An asparagine near the end of a helix is the landmark of our site. It belongs to the target, an AlpA family transcriptional regulator from Actinomycetes, possibly just one domain of it, and our binder is an antibody Fv. Every verdict on binding here comes from evaluating predicted structures, so structures and outcomes alike are computed, not measured.

Here is the target: MSEFGEFVGGAEIGRLFGISRQRVYQLTSRADFPEPVAQLAMGNVWRTEDVRGWARNHGRAMPGDDPV

And here is the starting antibody: VH: EVQLVQSGGDLVQPGGSLRLSCAVSGFTVSSYVMTWVRQAPGRGLEWVSLINYDGNTYYADSVKGRFTISRDNSKNTLYLQMNSLRVEDTAVYYCARLALYFGGGGGLAYWGQGTLVTVSS VL: DIQMTQSPSALSASVGDRVTITCQASQDIDTELNWYQQKPGKAPKLLIYDASKLHTGVPSRFSGGGSGTDFTFTISSLQPEDIATYYCHQTWDYPYTFGQGTKVELK

This is the structural model for those sequences.
């Protein structure tokens, strides 16, 4: 598995969590999901570590976590 | 081995206070979401409180303002401080840890043994 | 608050029967739904997470499905050790509510 960089977009979040584009949209629209650090014509950009913090709050492992 | 060992259950009068403890081993209490769930005699499960990885806390409306969830990293222990207890708070209280999974959001995979709190006038 | 409604509240079945329990959420919760088994005097035991995924060590006769508001939990061939109460549980929004439970008994 390739290392993810400092930033992720919607497509990267889908691969991280193993979910569809529709589910990425639903999750990233939640009130408690991190604010994006940039909003581009091609989509939002988030800081990877912000997404990791959120994932831990929701029982979701990411590369580098110790699951279960 | 992950273990959650509970203590602090008692018989108390309405208006009283009690602190429940959940001593954990096999993981660091501050590294995972921790939850309190209760079950009144003969009744179903009721979510009570949660402390997130980042330290933010959340409560069911029925206990908000009366109960406080906290953790002490030096003792690797989760607490529930219960004040202004009512008869309807009578239940078995469980502590539980949220699991982390690749590919999906986890549920409460690890539970304490439960401790009985009885509030009786 | 998100209300979780289980059906039926109780059922009786024979060993080997297929058992199905349903859970309905009062709003769309995507797949943020878990299933637990609880026996008298014991803590709940996680069986299914994220609507359909089997927790480690859980027998394959247990399964879950659905998304949005309508969810199912199935025991493909009931065993004597499966006699318990089963709960669904949503983790979409606080408070993380449980269904009322479904008591499964031997016929």
């Amino acid at each position: 598995m390739s290392e993810f960089g400092e930033f992720v977009g919607g497509a990267e979040i889908g691969r991280l969590f193993g979910i569809s584009r529709q589910r990425v949209y639903q999750l990233t629209s939640r009130a408690d999901f991190p604010e994006p650090v940039a909003q581009l014509a091609m989509g939002n950009v988030w800081r990877t570590e912000d997404v990791r913090g959120w994932a831990r709050n929701h029982g979701r492992a990411m590369p580098g976590d110790d699951p279960v | 081995e992950v273990q959650l060992v509970q203590s602090g259950g008692d018989l108390v009068q309405p208006g009283g206070s009690l602190r429940l403890s959940c001593a954990v081993s096999g993981f660091t209490v501050s590294s995972y979401v921790m939850t309190w769930v209760r079950q009144a005699p003969g009744r179903g499960l009721e979510w009570v409180s949660l402390i997130n990885y980042d330290g933010n806390t959340y409560y069911a409306d029925s206990v908000k303002g009366r109960f406080t969830i906290s953790r002490d990293n030096s003792k690797n222990t989760l607490y529930l401080q219960m004040n202004s207890l009512r008869v309807e708070d009578t239940a078995v209280y469980y502590c539980a840890r949220l699991a982390l999974y690749f590919g999906g959001g986890g549920g409460l995979a690890y539970w304490g043994q439960g401790t009985l709190v009885t509030v009786s006038s | 608050d998100i209300q979780m409604t289980q059906s039926p509240s109780a059922l009786s079945a024979s060993v080997g029967d297929r058992v199905t329990i349903t859970c309905q959420a009062s709003q769309d919760i995507d797949t943020e739904l878990n299933w637990y088994q609880q026996k008298p005097g014991k803590a709940p035991k996680l069986l299914i997470y994220d609507a359909s995924k089997l927790h480690t060590g859980v027998p394959s006769r247990f399964s879950g499905g659905g998304s949005g508001t309508d969810f199912t939990f199935t025991i493909s061939s009931l065993q004597p050790e499966d006699i318990a109460t089963y709960y669904c549980h949503q983790t979409w929004d606080y408070p993380y509510t449980f269904g009322q439970g479904t008591k499964v008994e031997l016929k």

H: and L: mark heavy- and light-chain residues, numbered sequentially along each chain, and target residues have no prefix. Our asparagine is Asn57, met by the first two heavy-chain loops. CDR-H3 follows the target's tail from Gly59 to Val68, while the light chain faces Arg23, Arg30 and Arg60. Each variant is compared with the template, the best design so far.

Introduce H:Tyr53→Ser/H:Gly103→Asp and what you get is a steep decline in predicted binding. The CDR-H2 tyrosine rests against Arg56 and Asn57, and the CDR-H3 glycine grazes Phe17. The variant has no reliable pose, so we can only suspect the lost ring, the added charge, or both.

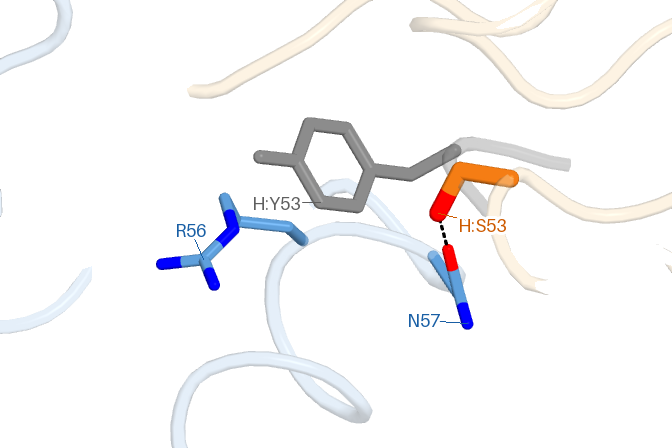
H:Tyr53→Ser beside Arg56 and Asn57, with the old side chain gray, the new one orange and target residues blue. Dashes in these pictures mark polar contacts in a single prediction; the text goes by what most predictions agree on, which may be fewer bonds.

The H:Ser31→Asp/H:Asn52→Asp/H:Phe102→Arg variant is predicted to bind better. In CDR-H1, H:Asp31 gains a backbone hydrogen bond with Arg56, while H:Asp52 stays against Asn57. H:Phe102 lay on Ala61, Met62 and Pro67; the arginine keeps Ala61 and reaches the backbone of Arg15 and Leu16, plausibly capping that helix's end. H:Gly103 now bonds to Phe17, although L:Glu32 loses its salt bridge with Arg60. Credit belongs to the trio, which becomes our template.

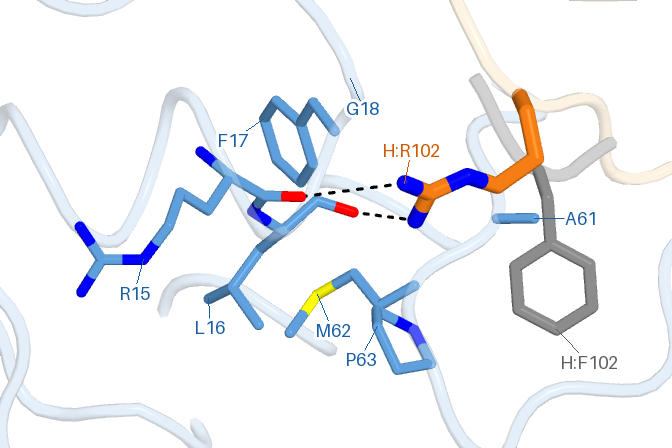
H:Phe102→Arg among Arg15 to Gly18 and Ala61 to Pro63.

For H:Tyr32→Asn/H:Arg102→Ile/H:Gly104→Glu, the predicted binding outlook is strongly negative. No dependable pose emerges. Isoleucine cannot make arginine's side-chain hydrogen bonds, and glutamate may crowd the spot where glycine skims Gly59 and Arg60. The tyrosine had only marginal contact.

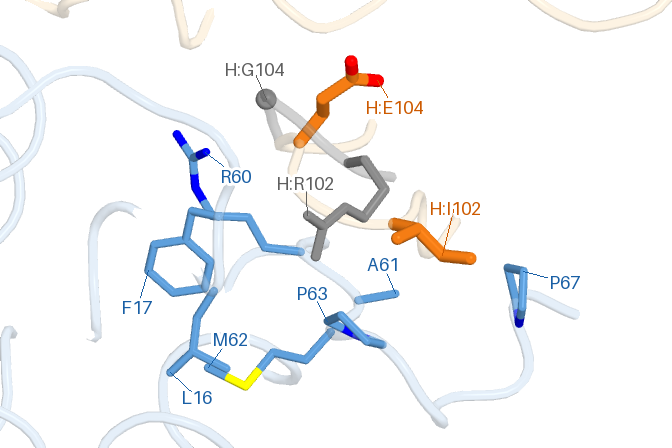
H:Arg102→Ile and H:Gly104→Glu, with Leu16, Phe17 and Arg60 to Pro63.

Introduce H:Ala99→Gly/H:Gly105→Ser and you get an improvement in modelled binding. Position 99 gives up its packing on Val68, and the serine, like the glycine before it, only brushes His58 to Arg60. The gains are nearby: H:Leu98 packs against His58, and H:Gly106 bonds to its backbone. Perhaps the loop settles more comfortably. We carry both edits forward.

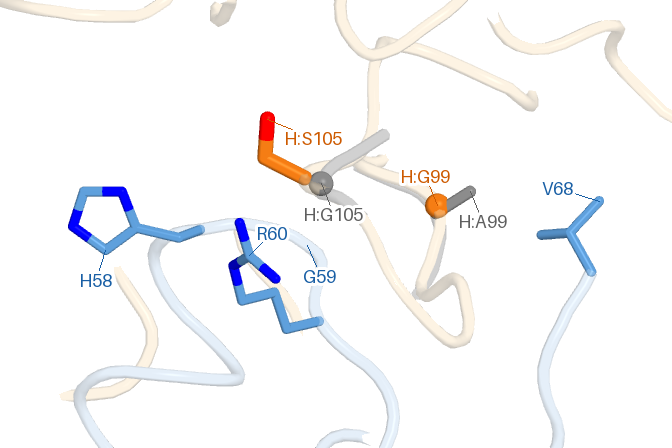
H:Ala99→Gly and H:Gly105→Ser, with His58 to Arg60 and Val68.

The H:Asp54→Leu/H:Leu100→Phe/H:Arg102→Leu variant is expected to bind worse. The phenylalanine touches more of the tail, but its backbone bond to Val68 is gone. The new leucines give up hydrogen bonds to Asn57, Leu16 and Ala61, and H:Gly103 releases Phe17. Extra greasy contact apparently does not repay those losses, so the template stays.

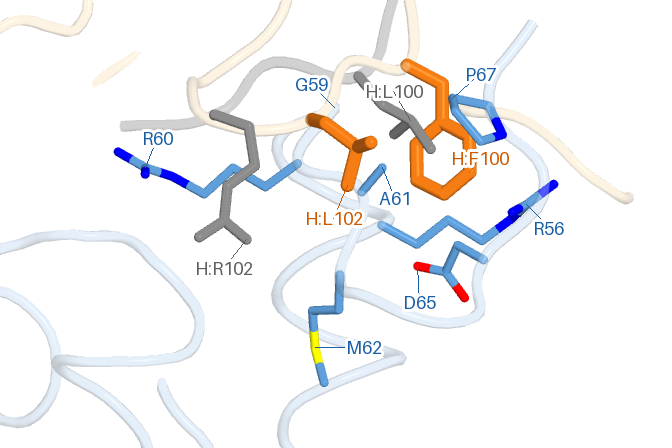
H:Leu100→Phe and H:Arg102→Leu, with Arg56, Gly59 to Met62, Asp65 and Pro67.

With H:Tyr101→Gly/H:Arg102→Tyr/H:Gly103→Pro, the computed outlook is much poorer, with no trustworthy pose. In the template, these three residues hydrogen-bond to the backbone of Leu16, Phe17, Gly59 and Ala61. Glycine may loosen the loop, tyrosine lacks arginine's charge, and proline has no backbone NH to donate.

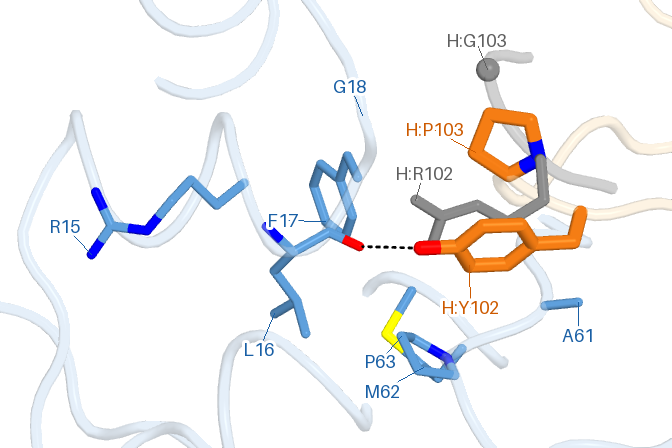
H:Arg102→Tyr and H:Gly103→Pro near Arg15 to Gly18 and Ala61 to Pro63.

Introduce H:Leu98→His/L:Tyr96→Trp and predicted binding falls sharply. The leucine sits against His58 and Gly59, and the CDR-L3 tyrosine just reaches Asn57. A polar ring and a larger ring may fit poorly here, but there is no convincing pose to check.

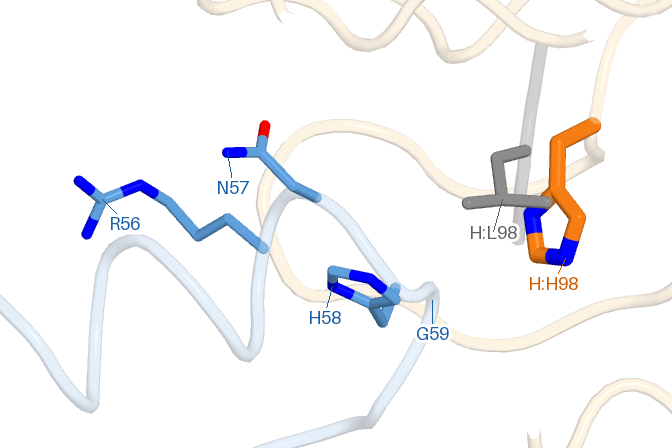
H:Leu98→His beside Arg56 to Gly59.

The L:Asp30→Arg/L:Trp92→Phe variant is predicted to bind far worse, and its placement is uncertain. The CDR-L1 aspartate forms a salt bridge with Arg23, so reversing its charge probably turns attraction into repulsion. The ring against Arg30 also shrinks, and we cannot separate the two effects here.

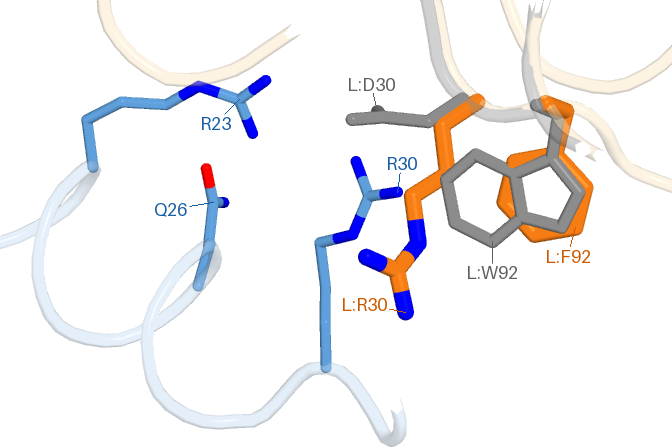
L:Asp30→Arg and L:Trp92→Phe, overlaid on the template's pose, with Arg23, Gln26 and Arg30.

For H:Gly99→Met/H:Tyr101→Phe, the modelled outlook is strongly negative. Phenylalanine keeps the backbone bonds to Gly59 and Ala61, but neither edited residue touches Val68 any longer. H:Leu100 loses its bond to Val68 too, as does H:Gly106 to His58. The bulky methionine or the missing hydroxyl may be unsettling the loop.

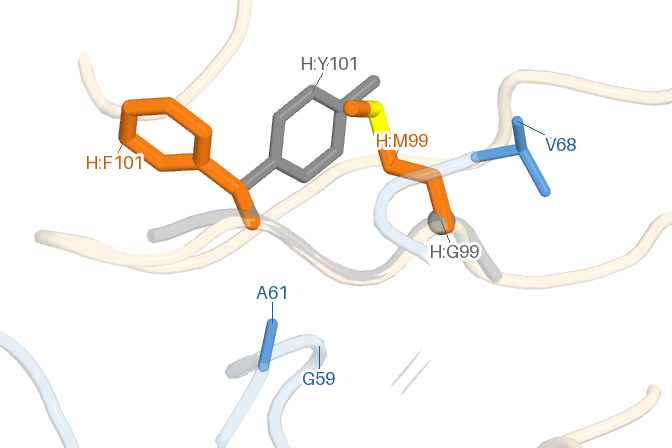
H:Gly99→Met and H:Tyr101→Phe, with Gly59, Ala61 and Val68.

Introduce H:Leu100→Asn/L:His55→Trp and you get a large drop in expected binding, with no credible pose. The leucine nestles among Arg56, Gly59 to Ala61 and Asp65, a space that polar asparagine may fill badly. In CDR-L2, tryptophan adds bulk where histidine only grazes Val68.

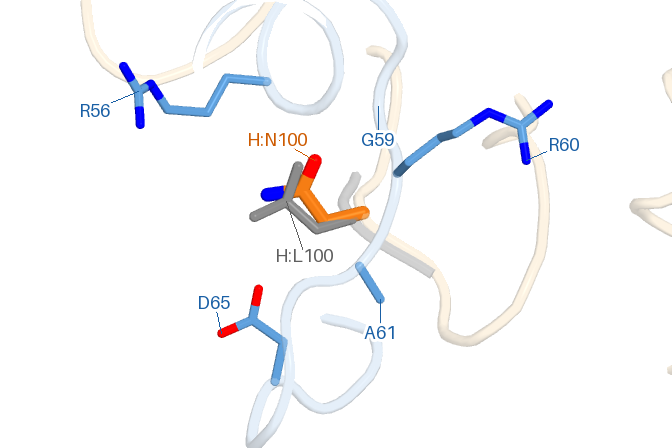
H:Leu100→Asn among Arg56, Gly59 to Ala61 and Asp65.

The H:Asp52→Gly/H:Arg102→Val/L:Asp30→Gly variant binds much worse, by our prediction. One glycine gives up packing on Asn57, and the other the salt bridge to Arg23. Valine lies against Pro67 instead of bonding to Leu16 and Ala61, and the Phe17 bond disappears. Three separate footholds weaken together.

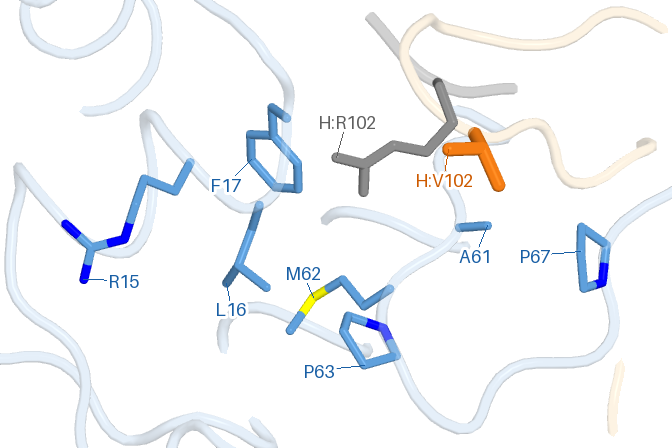
H:Arg102→Val, with Arg15 to Phe17, Ala61 to Pro63 and Pro67.

With H:Gly106→Leu/L:His55→Val, the predicted outlook is far poorer, and the model cannot place the antibody with confidence. The glycine bonds backbone to backbone with His58 and Gly59, an approach that may leave no room for a side chain. The histidine's contact with Val68 was slight.

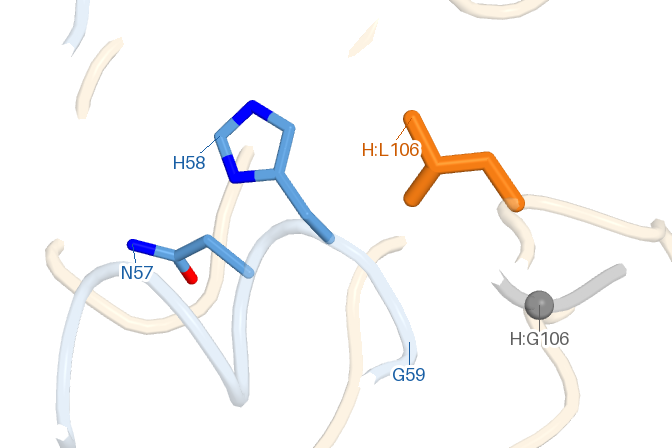
H:Gly106→Leu beside Asn57, His58 and Gly59.

Introduce H:Tyr53→Leu/H:Arg102→Lys and computed binding declines steeply. Leucine keeps the backbone bond with Asn57 but loses Gly53. Lysine preserves the positive charge, yet it rests on Pro67, and the bonds to Leu16, Ala61 and Phe17 all vanish. That suggests arginine's forked set of hydrogen-bond donors matters beyond its charge, though the leucine may share the blame.

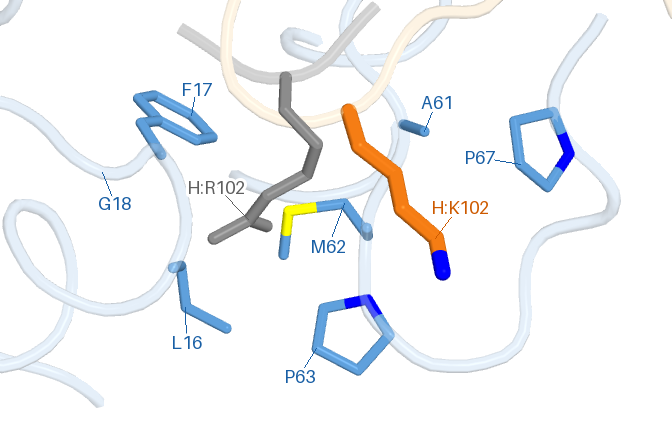
H:Arg102→Lys, with Leu16 to Gly18, Ala61 to Pro63 and Pro67.

The L:Glu32→Asp/L:Trp92→Ile variant is predicted to bind better. By now the template's glutamate pairs with Arg30, and the shorter aspartate keeps that salt bridge. Isoleucine takes over tryptophan's packing on the same arginine, and L:Asp30 adds a bridge to it. Smaller side chains may let both acids close in. This becomes the template.

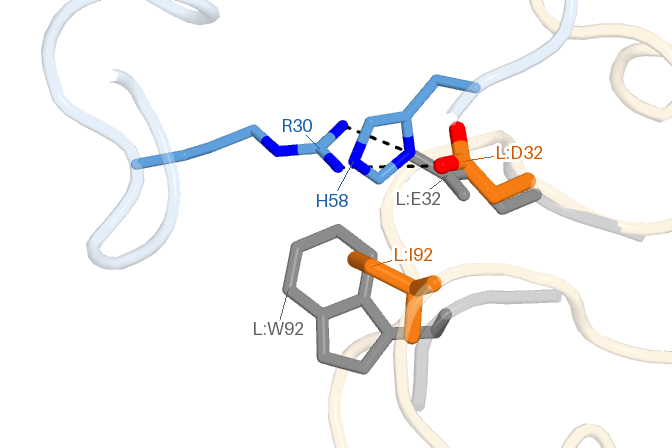
L:Glu32→Asp and L:Trp92→Ile, with Arg30 and His58.

For H:Leu100→Tyr/H:Gly103→Ser, the expected outlook is strongly negative. Tyrosine finds a hydrogen bond to the backbone of Arg56, but loses Arg60, Asp65 and the Val68 bond. Serine drops the bond to Phe17, and H:Arg102 lets go of Leu16. The larger residues seem to disturb both sides of the loop.

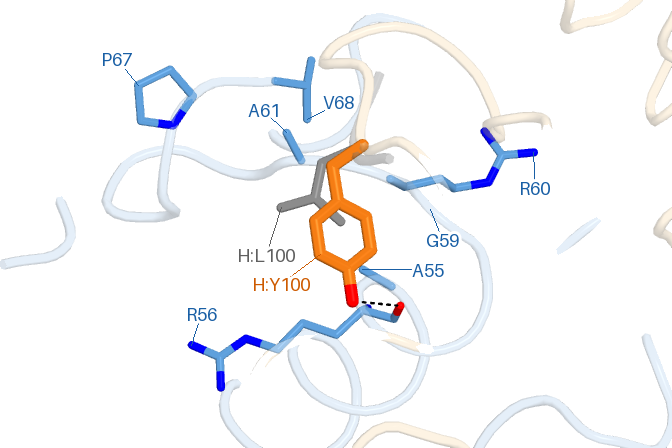
H:Leu100→Tyr, with Ala55, Arg56, Gly59 to Ala61, Pro67 and Val68.

Introduce H:Gly104→Ser/H:Ala109→Gln and you get a decline in predicted binding. Serine skims Gly59 and Arg60 as glycine did, and glutamine loses alanine's faint touch on Val68. The cost looks indirect, with H:Arg102 leaving Ala61 and H:Leu100 leaving Arg60.

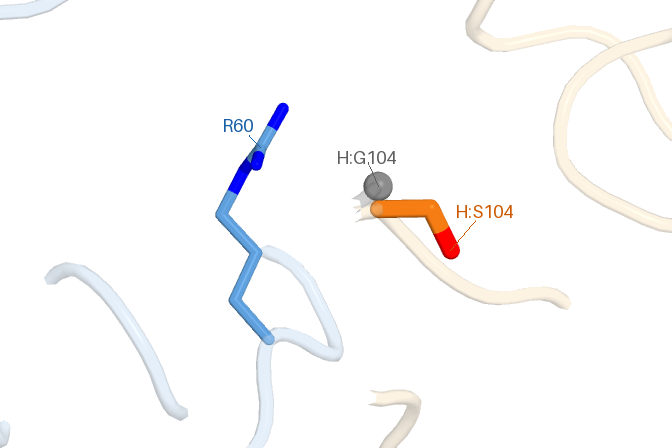
H:Gly104→Ser beside Arg60.

The H:Val29→Ile/H:Asn56→Lys/L:Ile92→Phe variant is expected to bind about equally. Neither heavy-chain position holds the target, before or after, and phenylalanine covers Arg30 as isoleucine does. The light chain gains hydrogen bonds to Asn57 and His58 while H:Asp54 loses one, and we keep the template. Since phenylalanine is tolerated here, the charge reversal looks the likelier culprit in L:Asp30→Arg/L:Trp92→Phe.

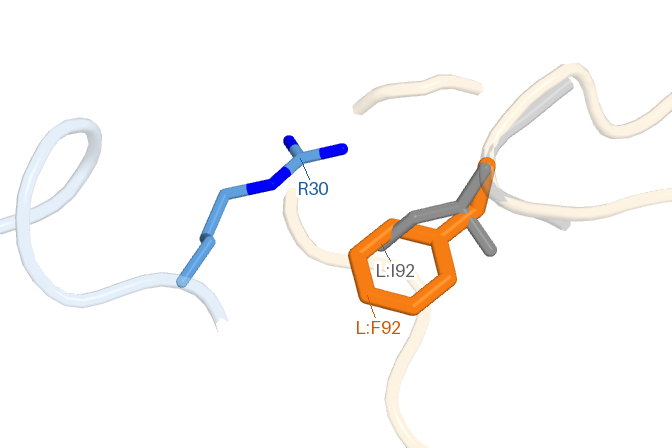
L:Ile92→Phe against Arg30.

Our best design therefore carries H:Ser31→Asp/H:Asn52→Asp/H:Ala99→Gly/H:Phe102→Arg/H:Gly105→Ser and L:Glu32→Asp/L:Trp92→Ile. It has a confidently modelled interface and is predicted to bind far better than the starting antibody.

Here is its sequence: VH: EVQLVQSGGDLVQPGGSLRLSCAVSGFTVSDYVMTWVRQAPGRGLEWVSLIDYDGNTYYADSVKGRFTISRDNSKNTLYLQMNSLRVEDTAVYYCARLGLYRGGSGGLAYWGQGTLVTVSS VL: DIQMTQSPSALSASVGDRVTITCQASQDIDTDLNWYQQKPGKAPKLLIYDASKLHTGVPSRFSGGGSGTDFTFTISSLQPEDIATYYCHQTIDYPYTFGQGTKVELK

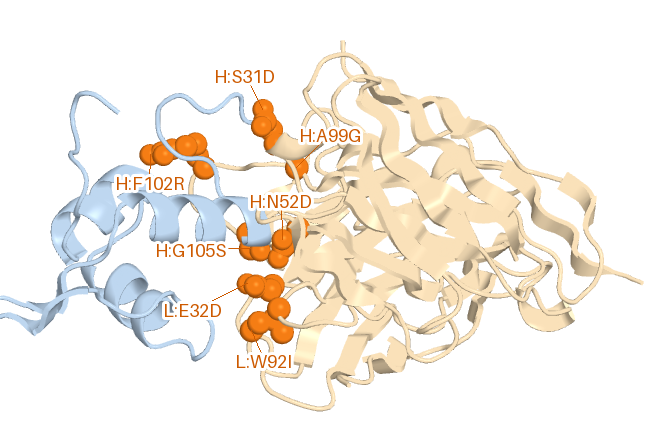
The whole final complex, with the target pale blue, the antibody pale orange and the changed side chains as orange spheres.

So what does this target want? Because the edits came in groups, each preference is an inference, but the predictions favor a CDR-H3 that satisfies exposed backbone. That means H:Leu98 against His58, H:Leu100 tucked into the tail, H:Tyr101 paired with Gly59 and Ala61, and H:Arg102 bridging Leu16 and Ala61. Around them, they favor glycine at H:99, H:103, H:104 and H:106, and a small serine at H:105.

At Arg56 and Asn57, they favor the H:Tyr53 ring among aspartates at H:31, H:52 and H:54. At Arg23 and Arg30, they favor short acids at L:30 and L:32, with a hydrophobic residue such as isoleucine or phenylalanine at L:92. They argue against bulk at the loop's glycines, aromatic or polar replacements for H:Leu100, positive charge facing Arg23, and trading away H:Arg102, even for lysine.